# Editing a nanobody against molybdopterin synthase

The target was the catalytic subunit of a bacterial molybdopterin synthase, an enzyme that helps build the molybdenum cofactor. The site was a largely nonpolar patch where helices, loops and a strand meet.

Target sequence: MFSISDTEINKASLEDAVSDQQAGAVVTFDGRVRNHNEGHPVKSLEYQSYESMAEKVGLEIIQEAQQKFDIHQVAAIHRVGHLGIGEAAVVVSVSSSHRADGFKACQYVIDEIKLRVPVWKKEHYVNKDPEWVACHQCAHPHEQDLEQEQEQDHKQDLAHKHDH

Starting nanobody: EVQLVESGGGLVQPGGSLTLSCAASGSISSFFIMAWYRQAPGKKRELVAGIFNDGGTLYMDSVKGRFTISRDNAKNSVYLQMNSLRAEDTAVYYCAAAETIRRIMSGRPDYWGQGTLVTVSS

Structure prediction before any mutation:
């Protein structure tokens, strides 16, 4: 099961949905909104999606995980709309007989969701008082080049295409 | 190897319209998403619009309601119809293609075109 939800994710319901009497383990990834993005305080996020394509791609990812790993069930929900700090944006649950397969499958599913599922975000940053911003960032080049520096000048990300 | 070739750029007055075309050397239906980016002088290259392989679209807020992305699989082409053009739309426009949404949203598509210049000036 993969779904897009415009309401708060019920993690307990997702874990119940993957319950299996033959499963010894449930592994859950709970992806939450952080209070920072790239050093800047975040006030809130908005997620948008192409829902019909997201559900199709999400189902394909779940089917791939079931073929690649020795697991019982997989369920995932991605939230859309406005989210505040600490709210769950995406939850993935996997049930398996053995914990190692559960961890590997859960990681596969979340990594592929982030890579392939058409959900994107807009971050709403907290306005800083002028003195605090100047003190923290006054000599630092990151504010003017943040996106480029994170993607181009970050030696690990530019030299290695881990996100592929 | 895929090659993307943009055309249709030029000089246009504010409030005018222009259609950009992107011709691909390979089948565009094989890419998950194709997109238009633009780069104004002295600015970072930015996403403008995208079109998924099933015809769904996305637009950045700056162009919603003014620009329309479309595709023609038979002609192996993607188009950008630009209406109500403004001076701030002056940029080199690039066609791009990618296998994943993440590549488009991160500005790292699998393929780039060479670009076509659009100048909006009185």
């Amino acid at each position: 099961m993969f779904s897009i939800s415009d309401t708060e994710i019920n993690k307990a319901s997702l874990e119940d949905a993957v319950s299996d009497q033959q499963a010894g383990a449930v592994v859950t990834f709970d992806g939450r909104v952080r209070n920072h993005n790239e050093g800047h305080p975040v006030k809130s996020l908005e997620y948008q999606s192409y829902e019909s394509m997201a559900e199709k791609v999400g189902l394909e990812i779940i089917q791939e995980a079931q073929q690649k790993f020795d697991i019982h069930q997989v369920a995932a929900i991605h939230r859309v709309g406005h989210l505040g700090i600490g709210e769950a944006a995406v939850v993935v649950s996997v049930s398996s007989s053995h914990r190692a397969d559960g961890f590997k499958a859960c990681q596969y599913v979340i990594d592929e969701i982030k890579l392939r599922v058409p959900v994107w975000k807009k971050e709403h940053y907290v306005n800083k008082d002028p003195e605090w911003v100047a003190c923290h960032q006054c000599a630092h080049p990151h504010e003017q080049d943040l996106e480029q520096e994170q993607e181009q000048d970050h030696k690990q990300d530019l030299a290695h295409k881990h996100d592929h | 190897e895929v090659q993307l070739v943009e055309s249709g750029g030029g000089l246009v007055q504010p409030g005018g319209s222009l259609t950009l075309s992107c011709a691909a050397s390979g089948s565009i239906s094989s890419f998950f998403i194709m997109a238009w980016y633009r780069q104004a002088p002295g600015k970072k290259r930015e996403l403008v619009a995208g079109i998924f392989n099933d015809g769904g679209t996305l637009y950045m807020d700056s162009v919603k309601g003014r620009f329309t992305i479309s595709r023609d699989n038979a002609k192996n082409s993607v188009y950008l119809q630009m209406n109500s053009l403004r001076a701030e739309d002056t940029a080199v426009y690039y066609c791009a293609a990618a296998e994943t949404i993440r590549r488009i949203m991160s500005g790292r598509p699998d393929y780039w075109g060479q670009g076509t210049l659009v100048t909006v000036s009185s």

Structures and outcomes alike were computed by a prediction model, not measured. Numbering runs sequentially along each chain, not by an antibody scheme. Every edit was made in the nanobody, within its binding loops (CDRs), and each mutant was built on and compared with the current lead, initially the starting design.

## Gly56 to Glu, Arg102 to Gln

Gly56 in CDR2 grazed target Tyr50, while Arg102 in CDR3 lay against target Leu115, their backbones hydrogen-bonded. The mutant's predicted grip loosened sharply. It could not be placed reliably on the target, so contacts offered no explanation.

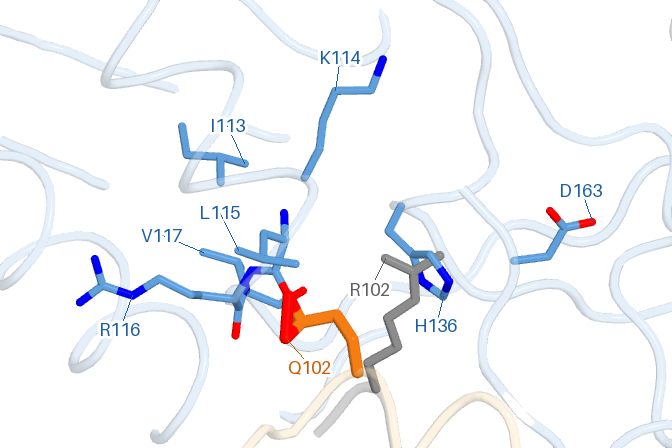
Arg102 (gray) to Gln (orange), with target residues including Lys114, Leu115 and Arg116 in blue. Here and below, any dashes link polar atoms that lie close in one sampled model; the text follows the consensus of the predictions, so the two can differ.

## Asp54 to Leu, Ser106 to His

Asp54 in CDR2 hydrogen-bonded to target Tyr50 and touched Met53; Ser106 in CDR3 had no steady partner. These edits greatly hindered predicted binding. No dependable pose emerged, but leucine's side chain cannot hydrogen-bond, which may have contributed.

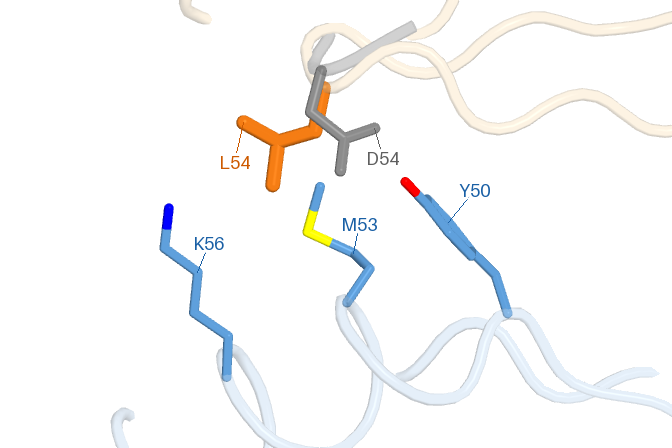
Asp54 to Leu, with target Tyr50, Met53 and Lys56.

## Phe52 to Met, Asp54 to Glu

In CDR2, Phe52 rested on target Tyr50 and Pro118, and Asp54 on Tyr50 and Met53. The mutant was predicted to bind far more loosely. Its placement was uncertain; losing a flat ring or lengthening the acid could have spoiled the fit around Tyr50.

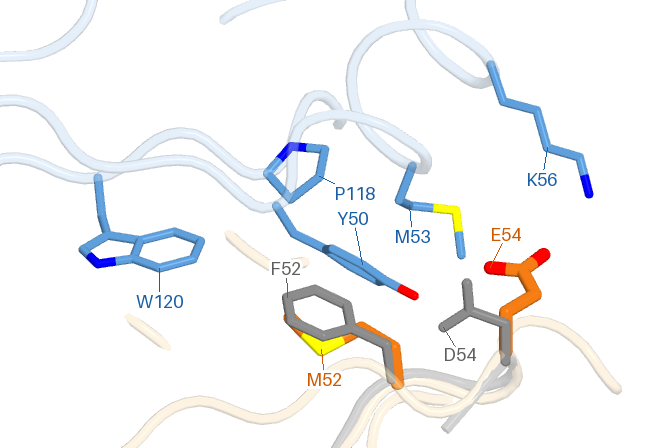
Phe52 to Met and Asp54 to Glu, with target Tyr50, Met53 and Pro118.

## Phe32 to Val, Phe52 to Val

Phe32 in CDR1 covered target Met53, Val57 and Pro118, while Phe52 met Tyr50 and Pro118. With valine at both positions, computed affinity fell steeply. The model found no convincing arrangement, perhaps because valine is too short to fill either ring's space.

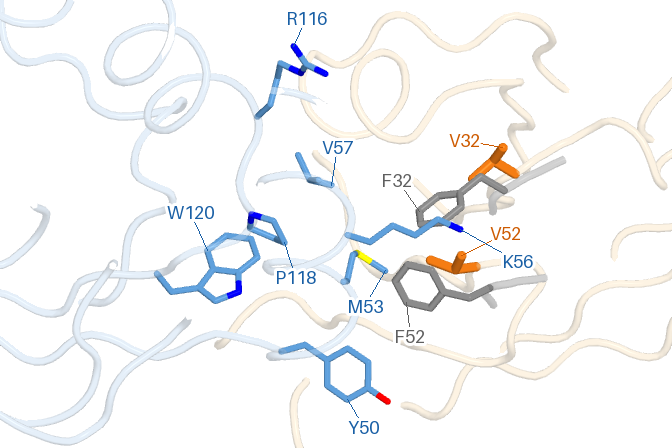
Phe32 and Phe52 to Val, with target Tyr50, Met53, Val57 and Pro118.

## Phe32 to Ile, Ser106 to His

This mutant replaced Phe32, the ring over target Met53, Val57 and Pro118, along with the unengaged Ser106. Its modelled grip weakened greatly, and its pose was unresolved. Isoleucine is also hydrophobic, so shape may matter at position 32, although His106 could have been responsible.

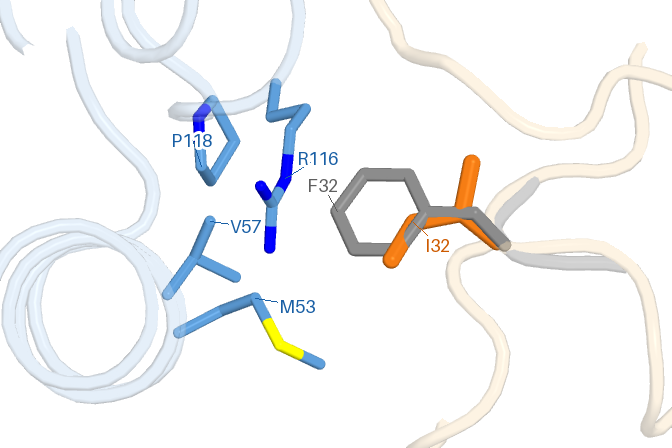
Phe32 to Ile, with target Met53, Val57 and Pro118.

## Thr100 to Trp, Arg103 to Lys

In CDR3, Thr100 touched target Leu115, and Arg103 sat near the like charge of target Lys161. The pair was roughly neutral for predicted binding and was not kept. In a shifted pose, Trp100 reached target Leu115 and Arg116, while Lys103 had no steady partner. The extra contact apparently brought no net benefit.

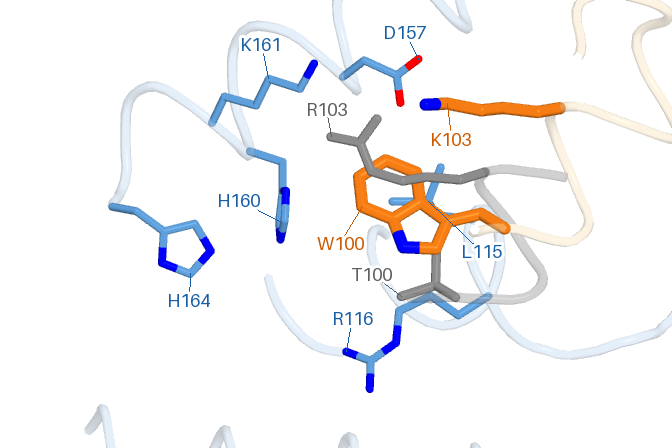
Thr100 to Trp and Arg103 to Lys, with target Leu115, Arg116 and Lys161.

## Asp54 to Asn, Ser106 to Ala

Asp54, the hydrogen-bond partner of target Tyr50, became an amide, and the unengaged Ser106 lost its hydroxyl. Predicted binding was much looser than the current lead's, with no trustworthy pose. Asparagine is about aspartate's size, so charge may matter, but the two edits could not be separated.

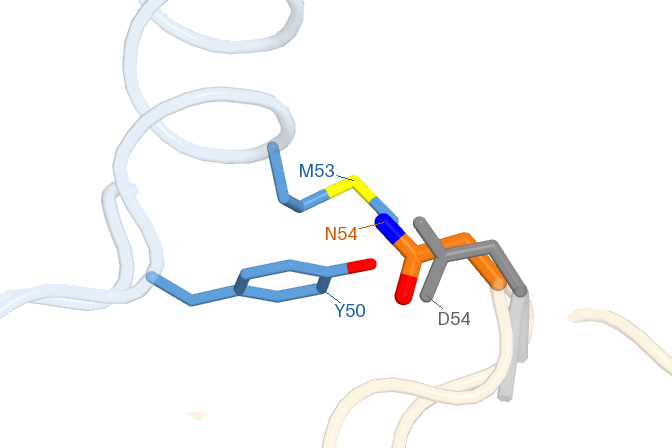
Asp54 to Asn, with target Tyr50 and Met53.

## Leu58 to Met, Ile101 to Phe

Leu58 in CDR2 leaned on target Trp120, and Ile101 in CDR3 on target Arg116 and Pro118. With these edits, predicted affinity climbed steeply, and the mutant became the current lead.

Met58 stayed on Trp120, while Phe101 met target Val117, Pro118 and Trp120. The pose shifted: binder Arg108 gained a salt bridge to target Glu147, and binder Phe32 left Pro118. An aromatic ring plausibly suits a surface of proline and tryptophan, though neither edit was tested alone.

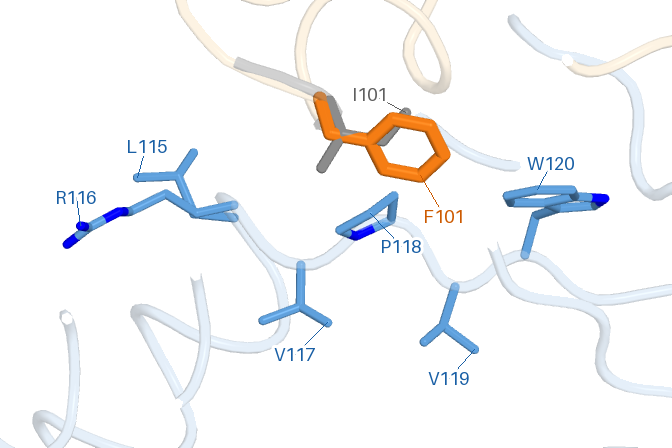
Ile101 to Phe, with target Val117, Pro118 and Trp120.

## Phe52 to Val, Arg108 to Ser

Phe52 now touched target Tyr50, Met53 and Pro118, and Arg108 in CDR3 paired with target Glu147. The computed grip slackened dramatically. No pose was reliable, but serine cannot form a salt bridge, and valine probably left a gap.

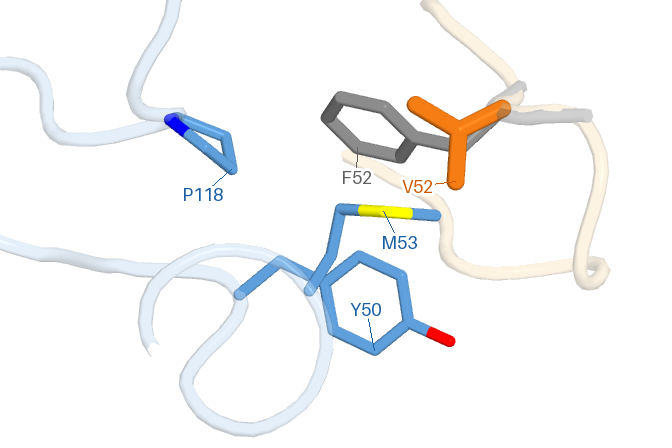
Phe52 to Val, with target Tyr50, Met53 and Pro118.

## Met58 to Leu, Ser106 to Tyr

Met58 lay on target Trp120, and Ser106 just brushed target Cys138. These edits hindered predicted binding. Leu58 still met Trp120, and Tyr106 reached target Ala134 and Asp145, but the pose moved and binder Arg108 lost its salt bridge. The bulky tyrosine may have displaced CDR3, or methionine may suit position 58 better.

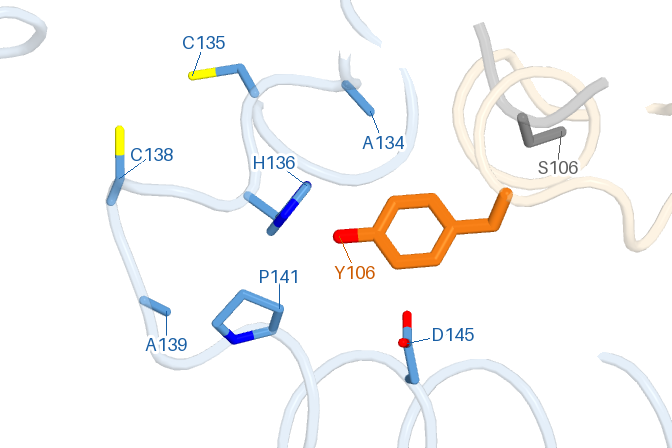
Ser106 to Tyr, with target Ala134, Cys138 and Asp145.

## Glu99 to Arg, Thr100 to Met

In CDR3, Glu99 had no lasting target contact, while Thr100 rested on target Leu115. The mutant was predicted to bind more tightly and became the current lead, retaining Met58 and Phe101.

Arg99 found no steady partner either, and Met100 only skimmed Leu115, so their contacts did not explain the gain. The effect may have been indirect, since the pose shifted and binder Phe32 regained target Pro118.

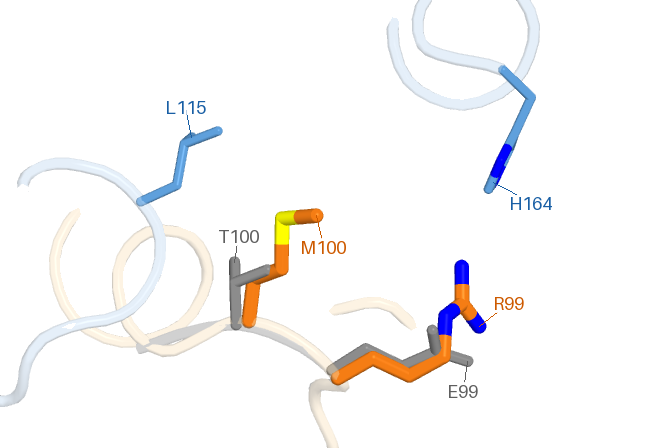
Glu99 to Arg and Thr100 to Met, with target Leu115 and His164.

## Gly56 to Pro, Asp110 to Ser

Gly56 lightly touched target Tyr50; Asp110 in CDR3 made no consistent contact. With both replaced, expected affinity plunged, and the binder's position was unclear. Proline restricts the backbone far more than glycine and may have distorted CDR2, although Asp110 could have been supporting CDR3.

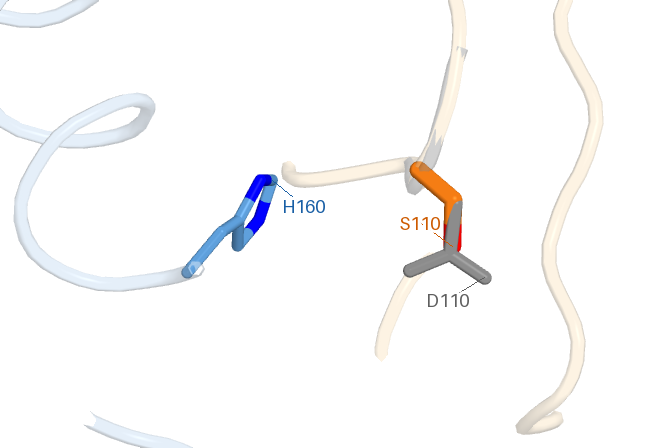
Asp110 to Ser, with target His160.

## Gly56 to Leu, Arg102 to Tyr

Gly56 bordered target Tyr50, and Arg102 held its backbone bond to target Leu115. The predicted grip became far weaker. Without a credible pose, crowding near Tyr50 and the loss of arginine's charge remained only possible causes.

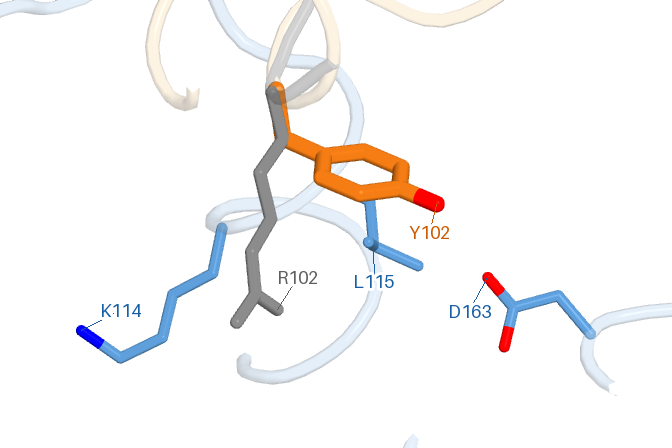
Arg102 to Tyr, with target Lys114, Leu115 and Asp163.

## Asp54 to Asn, Arg102 to Glu

Asp54 hydrogen-bonded to target Tyr50, and Arg102 to the backbone of target Leu115. The edits severely hindered modelled binding. Although the pose shifted, both new residues kept the same hydrogen bonds and neighbours, leaving the loss unexplained by contacts. Altered charge at either position may have mattered.

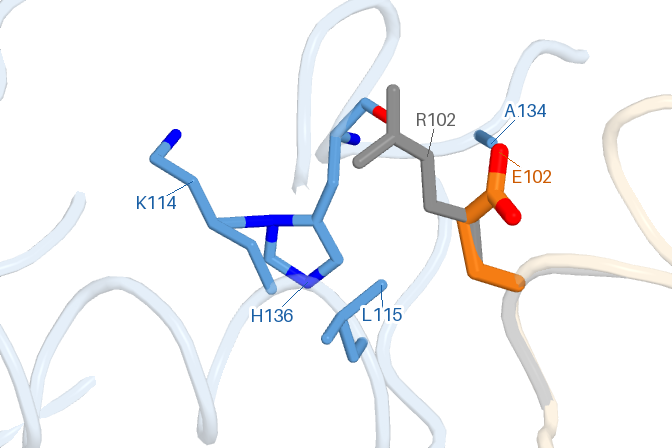
Arg102 to Glu, with target Lys114, Leu115 and His136.

## Arg99 to Gln, Met105 to Phe

In CDR3, Arg99 had no regular partner, and Met105 nestled against target Trp120. This mutant was predicted to bind more loosely. Phe105 kept Trp120 and added target Val133 and Ala134, but as the pose shifted, binder Phe32 lost target Pro118 and binder Phe101 lost target Arg116. The rigid ring may have traded central contacts for peripheral ones, though losing Arg99 could also have counted.

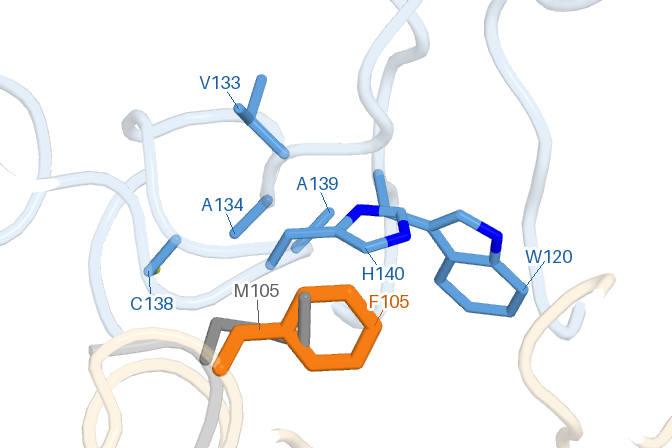
Met105 to Phe, with target Trp120, Val133 and Ala134.

## Gly107 to Gln, Arg108 to Thr

Neither CDR3 residue steadily touched the target in the current lead, where Arg108's earlier salt bridge was absent. With these edits, predicted affinity was about preserved, and the lead stayed unchanged. The pose shifted, but neither replacement engaged the target, suggesting that these positions contributed little.

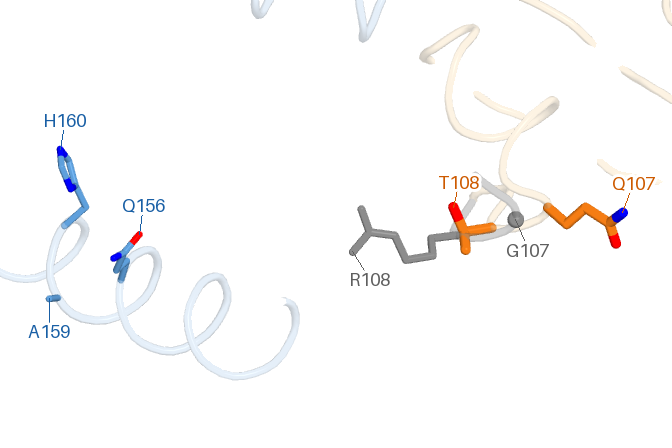
Gly107 to Gln and Arg108 to Thr, with target Gln156, Ala159 and His160.

## What this target wants from a binder

The best design carried Leu58 to Met, Glu99 to Arg, Thr100 to Met and Ile101 to Phe. It was predicted to bind far better than the start, with a confidently modelled interface.

Final nanobody: EVQLVESGGGLVQPGGSLTLSCAASGSISSFFIMAWYRQAPGKKRELVAGIFNDGGTMYMDSVKGRFTISRDNAKNSVYLQMNSLRAEDTAVYYCAAARMFRRIMSGRPDYWGQGTLVTVSS

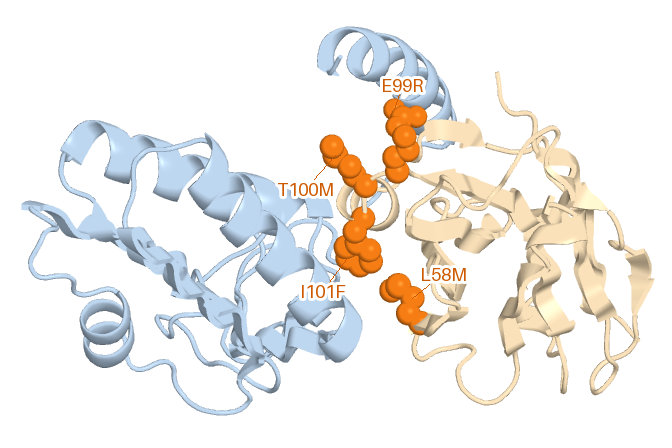
The final complex, with the target pale blue, the binder pale orange and side chains that differ from the start as orange spheres.

The predictions favored three aromatic rings around target Pro118. Binder Phe32 also covered target Met53 and Val57, binder Phe52 met Tyr50, and binder Phe101 spanned Arg116 and Trp120. Flexible, nonpolar methionines at binder positions 58 and 105 completed the packing on Trp120.

Polar contacts framed this core. Binder Asp54 hydrogen-bonded to target Tyr50, the backbones of binder Phe101 and Arg102 bonded to target Leu115, and framework Asp61, never edited, formed a salt bridge with target Lys122.

The predictions favored keeping the binder's rings, its short acid at 54, glycine at 56 and arginine at 102, while positions 100, 103, 107 and 108 looked more permissive. Because edits came in pairs, these preferences remain inferences. The changes to avoid appeared to be smaller aliphatic side chains at 32 or 52, altered charge at 54 or 102, and rings at 105 or 106 that add outlying contacts while existing ones slip away.